The starting design is a 65-residue helical minibinder, and its target is a MEDS domain-containing protein from an unclassified Bacillus.

Target: MEKKVIKEIGNLAKGHLFYNTYNADQYINNLISFIEGGLRQEHFCLIIENDRLWLKIKKRLTELFSAKQLERVIHMNNFDFYFSTGEFHVEAIVNYFSKTLSPFLSNNLGIRTWAHVEWGNGMDMTGKIKEFEQKAEEAVTSMNILAVCAYDEVRLNETMRKALLQTHTFYLSDKHD

Starting design: NREREEAKARYYEVYLEYSEALLKFNIARVLGTVSPEELEEMEREVEELYAEVKELAALIEELKQ

Folding the sequences together gives this model.
């Protein structure tokens, strides 16, 4: 499958996107663009993000969008989402992801997802990330939705980066000087 | 630690209940499929479950050896 490098996330309707991020301002702006695009298309936006960053993002969203628009924006804590079993259990996470989205799909409700994938310091996630994103690609393709998987560049080793590039059709990175 | 493992198991159960309640509430609110009173009740359930998730997360951290 041909990998597609994109410049703006708001133009995507569907697909599995690897977002390699290292600039906090660009991250927030891209997430806002993702949400704006989703709201314009009357999609629900499921945002899987840590609570501290979410508080900052939510403040920006209330400045930009009406309360009515924001009813379609749903937040879940990312560590709860990925580690609720007590570990990064790939099969459980993918099944839970599919079950989470099922009510939207069965009711013909548009939905898109943005997930900030994070883990604890000292954890070796190299094999887990590849396995997870391989299975997630299958689920995203089957459900025919837009799914963004954001990773902090500083947390990725070369093996992880290669695996992420191999398991996502679309790629976005923050701009350098 | 047996107490910590019991808290982890309960945490997972409550987290799944919370996520289901959250999604049902958000869908109902947008679609307008329930009365205002029922919607308020759904919101209270979400808030209660979220509080329990946070309490269990804190307990799990406190019980770390």
């Amino acid at each position: 499958m041909e990998k597609k490098v994109i410049k703006e996330i708001g133009n995507l309707a569907k697909g599995h996107l690897f977002y390699n991020t290292y600039n906090a301002d660009q991250y927030i702006n891209n997430l806002i663009s993702f949400i704006e695009g989703g709201l314009r298309q009357e999609h629900f936006c499921l945002i899987i993000e840590n609570d501290r960053l979410w508080l900052k993002i939510k403040k920006r969203l209330t400045e930009l969008f009406s309360a009515k628009q924001l009813e379609r924006v749903i937040h879940m804590n990312n560590f709860d989402f990925y580690f609720s079993t007590g570990e990064f259990h790939v099969e459980a996470i993918v099944n839970y992801f599919s079950k989470t989205l099922s009510p939207f799909l069965s009711n013909n409700l548009g939905i898109r997802t943005w997930a900030h994938v994070e883990w604890g310091n000292g954890m070796d996630m190299t094999g887990k990330i590849k396995e997870f994103e391989q299975k997630a690609e299958e689920a995203v393709t089957s459900m025919n939705i837009l799914a963004v998987c954001a990773y902090d560049e500083v947390r990725l080793n070369e093996t992880m980066r290669k695996a992420l590039l191999q398991t996502h059709t679309f790629y976005l990175s923050d701009k350098h000087d | 630690n047996r107490e910590r493992e019991e808290a982890k198991a309960r945490y997972y159960e409550v987290y799944l209940e919370y996520s289901e309640a959250l999604l049902k509430f958000n869908i109902a609110r947008v679609l307008g499929t329930v009365s205002p009173e029922e919607l308020e009740e759904m919101e209270r359930e979400v808030e209660e479950l979220y509080a329990e998730v946070k309490e269990l997360a804190a307990l799990i951290e406190e019980l770390k050896q």

The binder lies with its first helix along the target. At one end, binder Tyr11 and Tyr15 hydrogen-bond to target Asp80 and Tyr96, respectively. Further along, binder Leu22, Leu23, Ile27 and Val30 cover a largely hydrophobic surface that includes target Phe44, Ile74, Met76 and Phe104. All structures and outcomes here are computed predictions, and none comes from an experiment.

## Variant 1

Problem: How do Tyr11 to His, Leu22 to Gln and Lys54 to Leu affect binding?

Solution: Predicted binding suffers greatly. His11 loses the tyrosine's hydrogen bond to target Asp80, while Gln22 keeps target Ile74 but loses Met76. Position 54 makes no lasting contact either way. A polar amide probably suits the hydrophobic patch poorly, though its share of the loss is unknown.

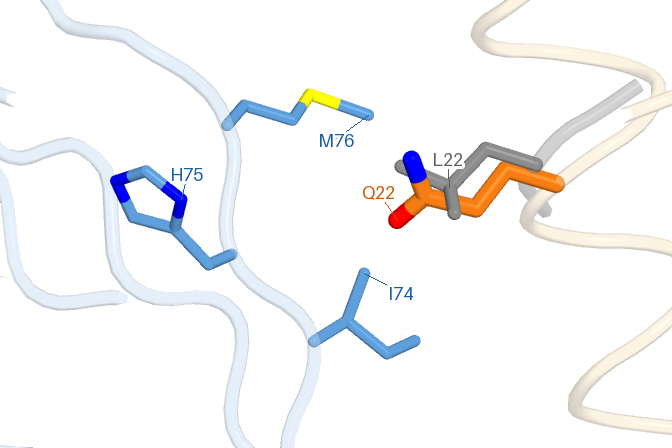
Leu22 to Gln beside target Ile74, His75 and Met76, with the old side chain gray, the new orange and the target's residues blue. Here and below, any dashes link polar atoms that lie close in one sampled model; the text follows the consensus of the predictions, so the two can differ.

## Variant 2

Problem: Would Leu22 to Val with Tyr50 to Trp make the binder better?

Solution: Probably not; the prediction is worse. Val22 touches target Met76 but no longer Ile74, suggesting that spanning both takes leucine's length. Trp50, on the second helix, gains contact with target Asp80, but the pair is still a net loss.

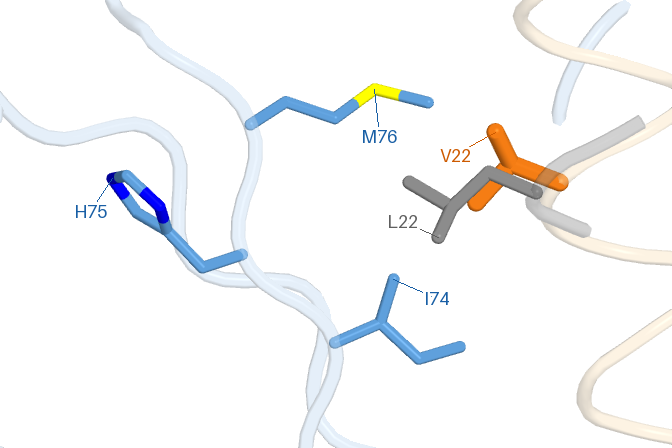
Leu22 to Val beside target Ile74, His75 and Met76.

## Variant 3

Problem: Do Tyr12 to Gly and Leu23 to Glu favour or disfavour binding?

Solution: They strongly disfavour predicted binding, and no reliable placement emerges. Tyr12 previously rested on target Ser84 and Thr85, and Leu23 on Ile74, Met76, Thr100 and Phe104. Burying a charge among the latter group is plausibly costly.

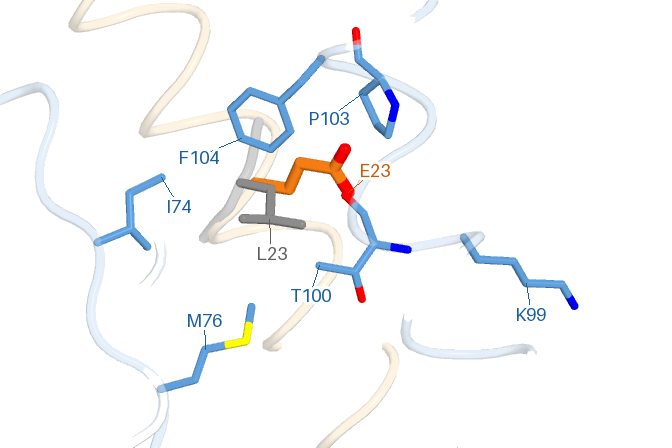
Leu23 to Glu, overlaid on the earlier pose, near target Ile74, Met76, Thr100 and Phe104.

## Variant 4

Problem: Does binding improve on the working design with Leu22 to Ala, Ile27 to Lys and Arg29 to Asn?

Solution: No, predicted binding declines sharply, leaving the binder's position uncertain. Alanine shortens the side chain covering target Ile74 and Met76, and lysine brings charge to target Pro103, Phe104 and Leu109. Arg29's contact with target Glu71 is also at stake, so any of the three could contribute.

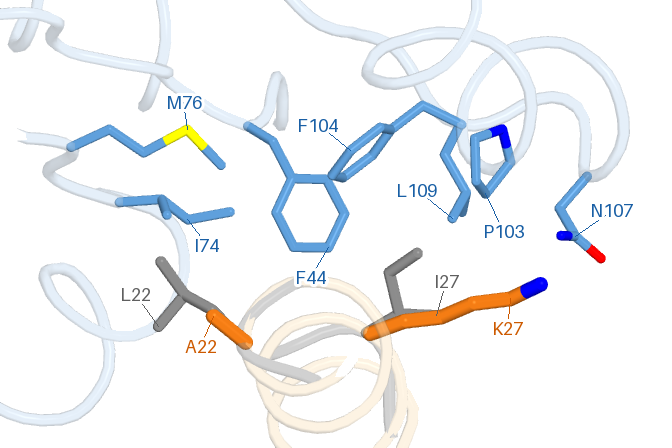
Ile27 to Lys and Leu22 to Ala, overlaid on the earlier pose, near target Ile74, Met76, Phe104 and Leu109.

## Variant 5

Problem: What is the effect of Lys8 to Gln and Asn26 to His?

Solution: It is favourable: predicted binding improves. Lys8 had no lasting contact, whereas Gln8 hydrogen-bonds to the backbone of target Ser84 and touches Thr85 and Gly86. His26 keeps the contact with target Ile74 and adds a hydrogen bond to Glu71's backbone. Securing both ends of the helix may explain the gain, and this becomes the working design.

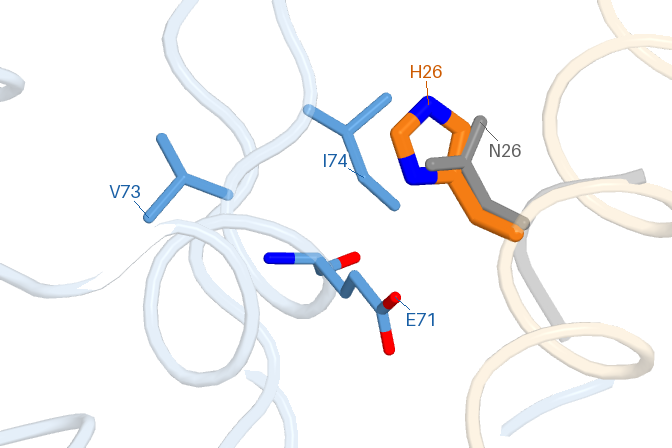
Asn26 to His beside target Glu71, Val73 and Ile74.

## Variant 6

Problem: Would Tyr18 to Leu and Val30 to Ile make a better binder?

Solution: Probably not; it looks far worse in the model. Position 18 only grazes the target, before and after. Ile30 meets target Phe44, Glu71 and Arg72 as valine did, but the binder shifts and Gln8 loses its hydrogen bond. The extra bulk at 30 may fit poorly.

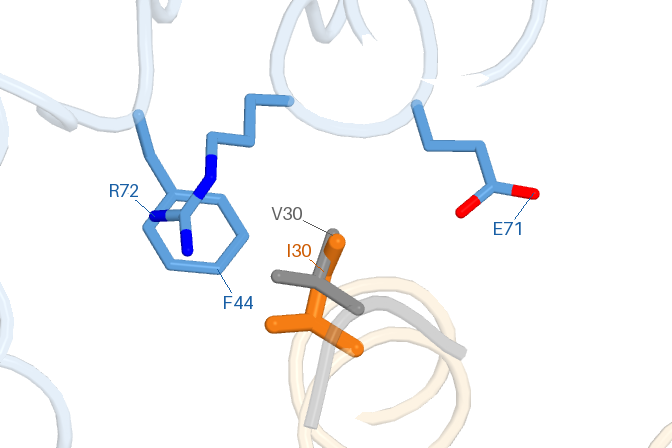
Val30 to Ile against target Phe44, Glu71 and Arg72.

## Variant 7

Problem: Is binding favoured by Tyr11 to Asp, Tyr18 to Phe and Arg29 to Met?

Solution: It is predicted to be heavily disfavoured, with no dependable binding arrangement. Asp11 puts a negative charge where tyrosine bonded to target Asp80, so repulsion is plausible. Position 18 loses its hydroxyl, and position 29 its positive charge beside target Glu71.

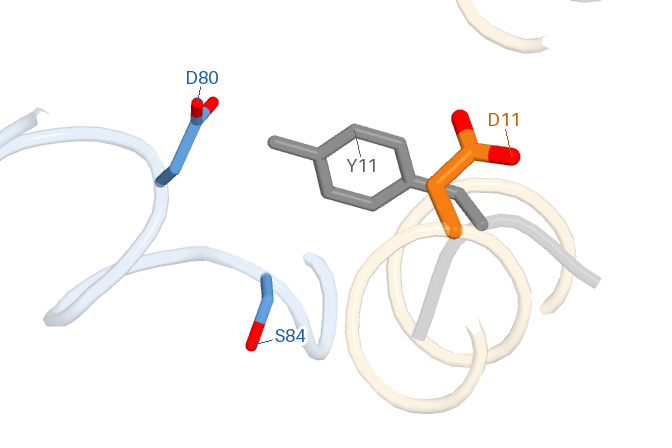
Tyr11 to Asp, overlaid on the earlier pose, near target Asp80 and Ser84.

## Variant 8

Problem: Do Tyr15 to Gln, Tyr18 to Thr and Leu31 to Ala improve on the working design?

Solution: No, computed binding declines. Gln15 hydrogen-bonds to target Asp80 but gives up the ring's contacts with Met76 and Phe81. Ala31 loses target Leu109, and Thr18 makes no lasting contact. The new hydrogen bond apparently cannot repay the lost hydrophobic packing.

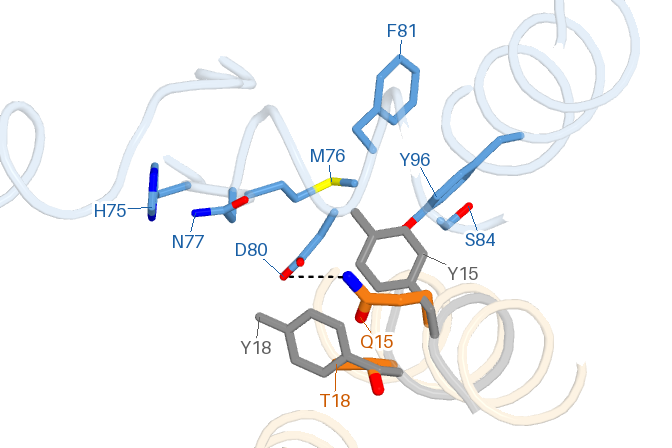
Tyr15 to Gln and Tyr18 to Thr near target His75, Met76, Asp80, Phe81 and Tyr96.

## Variant 9

Problem: What do Ser19 to Val, His26 to Ser and Val30 to Lys do to binding?

Solution: Predicted binding suffers badly, and the binder cannot be placed with confidence. Val19 cannot make serine's hydrogen bond to target Tyr96, and Ser26 is probably too short for histidine's bond to target Glu71. Lys30 brings a long, charged chain to the site beside target Phe44 and Arg72.

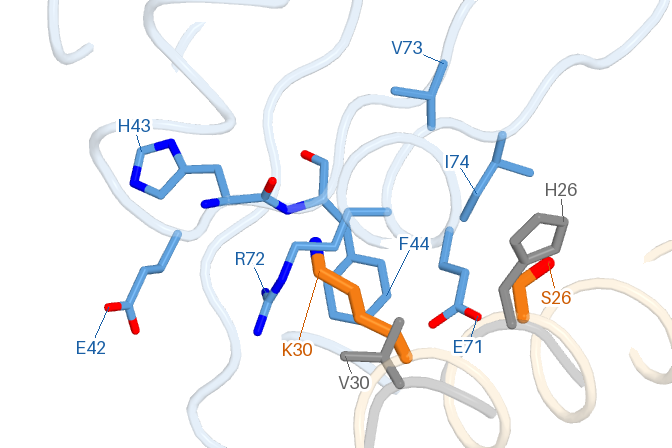
Val30 to Lys and His26 to Ser, overlaid on the earlier pose, near target Phe44, Glu71, Arg72 and Ile74.

## Variant 10

Problem: Would Tyr12 to Arg, Ser19 to Gly and Leu23 to Gly make the binder better?

Solution: Probably, yes; the prediction improves. Arg12 trades tyrosine's contacts with target Ser84 and Thr85 for His89, Ala92 and Tyr96, whose rings can suit arginine's flat, charged tip. Both glycines give up contacts and merely brush the target, so the old side chains are dispensable here; perhaps removing them lets the helix settle differently. Gln8 and Tyr11 now bond to the backbones of target Thr85 and Asp80. All three substitutions enter the working design.

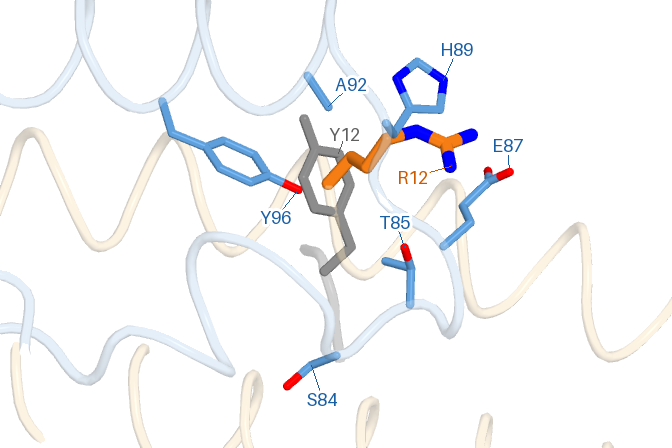
Tyr12 to Arg near target Ser84, Thr85, His89, Ala92 and Tyr96.

## Variant 11

Problem: Do Arg12 to Ile and Tyr50 to Ala help or hinder binding?

Solution: They hinder it, as modelled. Ile12 loses all of arginine's contacts, probably for lack of reach. Tyr50 hydrogen-bonds to target Asp80 in the working design, and Ala50 loses that too.

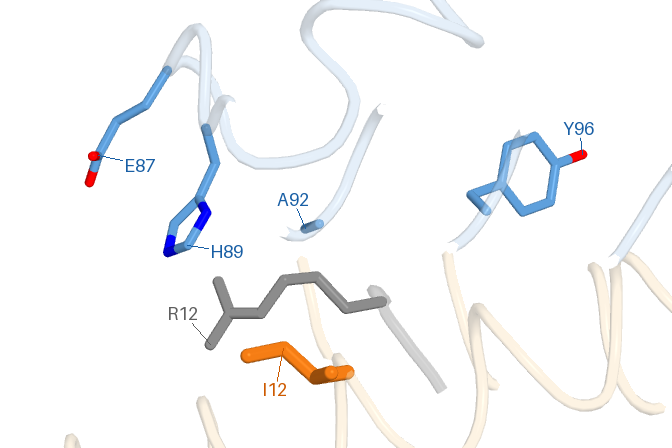
Arg12 to Ile near target Glu87, His89, Ala92 and Tyr96.

## Variant 12

Problem: Does binding improve with Tyr11 to Ser and His26 to Val?

Solution: No, predicted binding is on a par. Both lose their hydrogen bonds to the target backbone. However, Val26 adds target Phe44 to its Ile74 contact, and binder Arg29 takes up a bond to target Glu71's backbone, which may compensate. The working design stays.

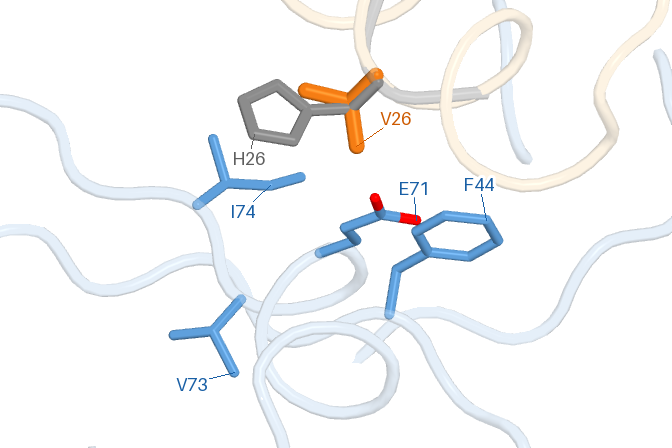
His26 to Val beside target Phe44, Glu71 and Ile74.

## Variant 13

Problem: How would you characterise the effect of Ile27 to Lys and Val30 to Ala?

Solution: The predicted effect is very unfavourable. Lys27 leaves target Pro103, Phe104 and Leu109 for the polar Asn107, while Ala30 loses all of valine's contacts. This end of the helix appears to need its hydrophobic packing.

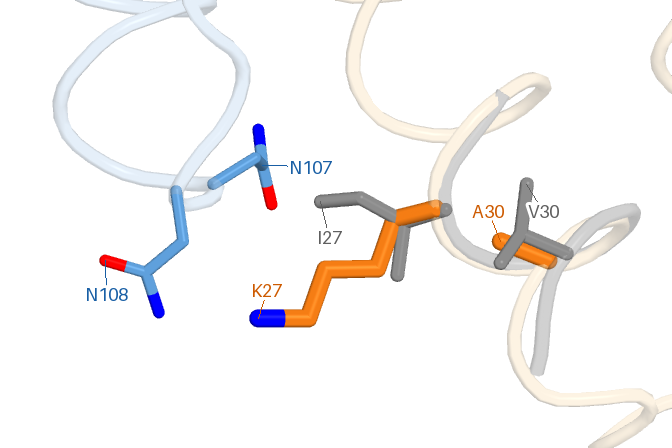
Ile27 to Lys and Val30 to Ala, with the old binder overlaid on the new pose, and target Asn107 and Asn108.

## Variant 14

Problem: Would Tyr15 to Phe with Leu16 to Ile be an improvement?

Solution: Probably not; predicted binding looks unchanged. Phe15 keeps target Met76, Asp80, Phe81 and Tyr96, suggesting that the ring matters more than the hydroxyl. Ile16 keeps target Tyr96 and Lys99 but loses Asn95. Neither substitution is carried forward.

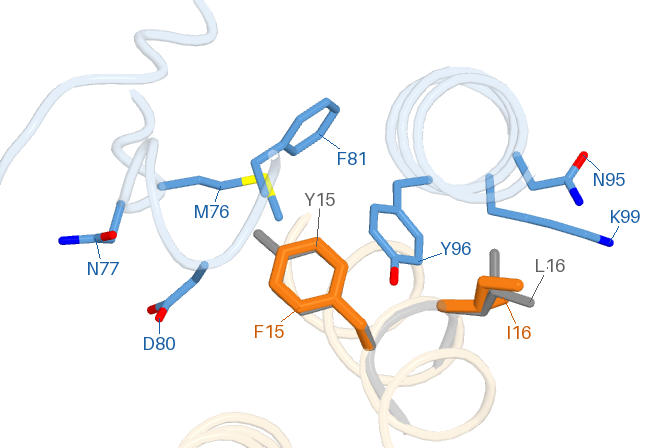
Tyr15 to Phe and Leu16 to Ile against target Met76, Phe81, Tyr96 and Lys99.

## Variant 15

Problem: Do Tyr15 to Leu and Ile27 to Phe favour binding?

Solution: They are predicted to disfavour it greatly. Leu15 keeps target Tyr96 and gains Ala92, but loses Met76, Asp80 and Phe81, and binder Arg12 loses contacts too. Phe27 retains isoleucine's partners and adds target Asn107. The missing ring at 15 is the likelier cause, though crowding at 27 remains possible.

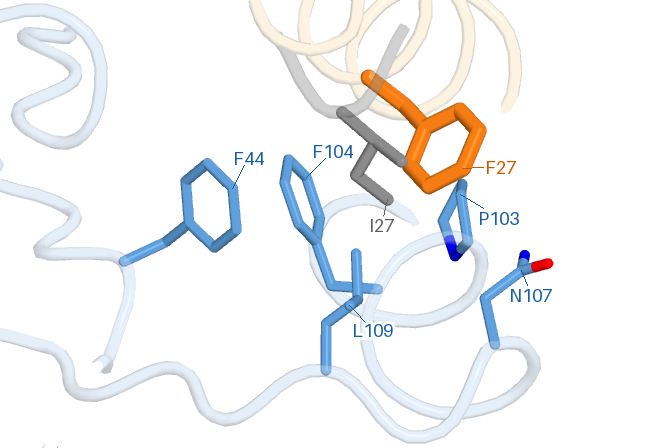
Ile27 to Phe against target Pro103, Phe104, Asn107 and Leu109.

## What the target wants

The best design is variant 10, carrying Lys8 to Gln, Tyr12 to Arg, Ser19 to Gly, Leu23 to Gly and Asn26 to His. It is predicted to bind far better than the start, with a confidently modelled interface.

Final design: NREREEAQARYREVYLEYGEALGKFHIARVLGTVSPEELEEMEREVEELYAEVKELAALIEELKQ

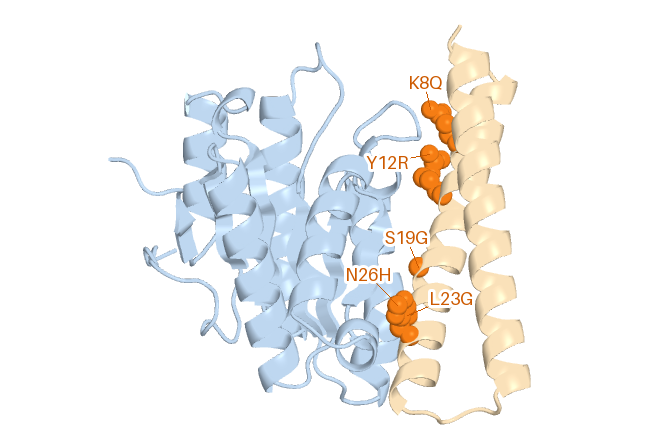
The final complex, with the target pale blue, the binder pale orange and side chains that differ from the start as orange spheres.

Because substitutions always came in groups, each position's preference is an inference. The predictions favour an aromatic ring at binder position 15 against target Met76, Phe81 and Tyr96, and leucine at 22 across target Ile74 and Met76. They favour isoleucine at 27 against target Pro103, Phe104 and Leu109, and valine at 30 beside target Phe44.

Around this core, they favour Gln8 bonding to the target's loop backbone, Arg12 reaching target His89 and Tyr96, and Tyr50 bonding to target Asp80. Positions 19 and 23 accept glycine, while histidine or valine can serve at 26, and tyrosine or serine at 11. They argue against charge at 23, 27 or 30, an acid facing target Asp80, shortening Leu22, resizing Val30 and losing the ring at 15.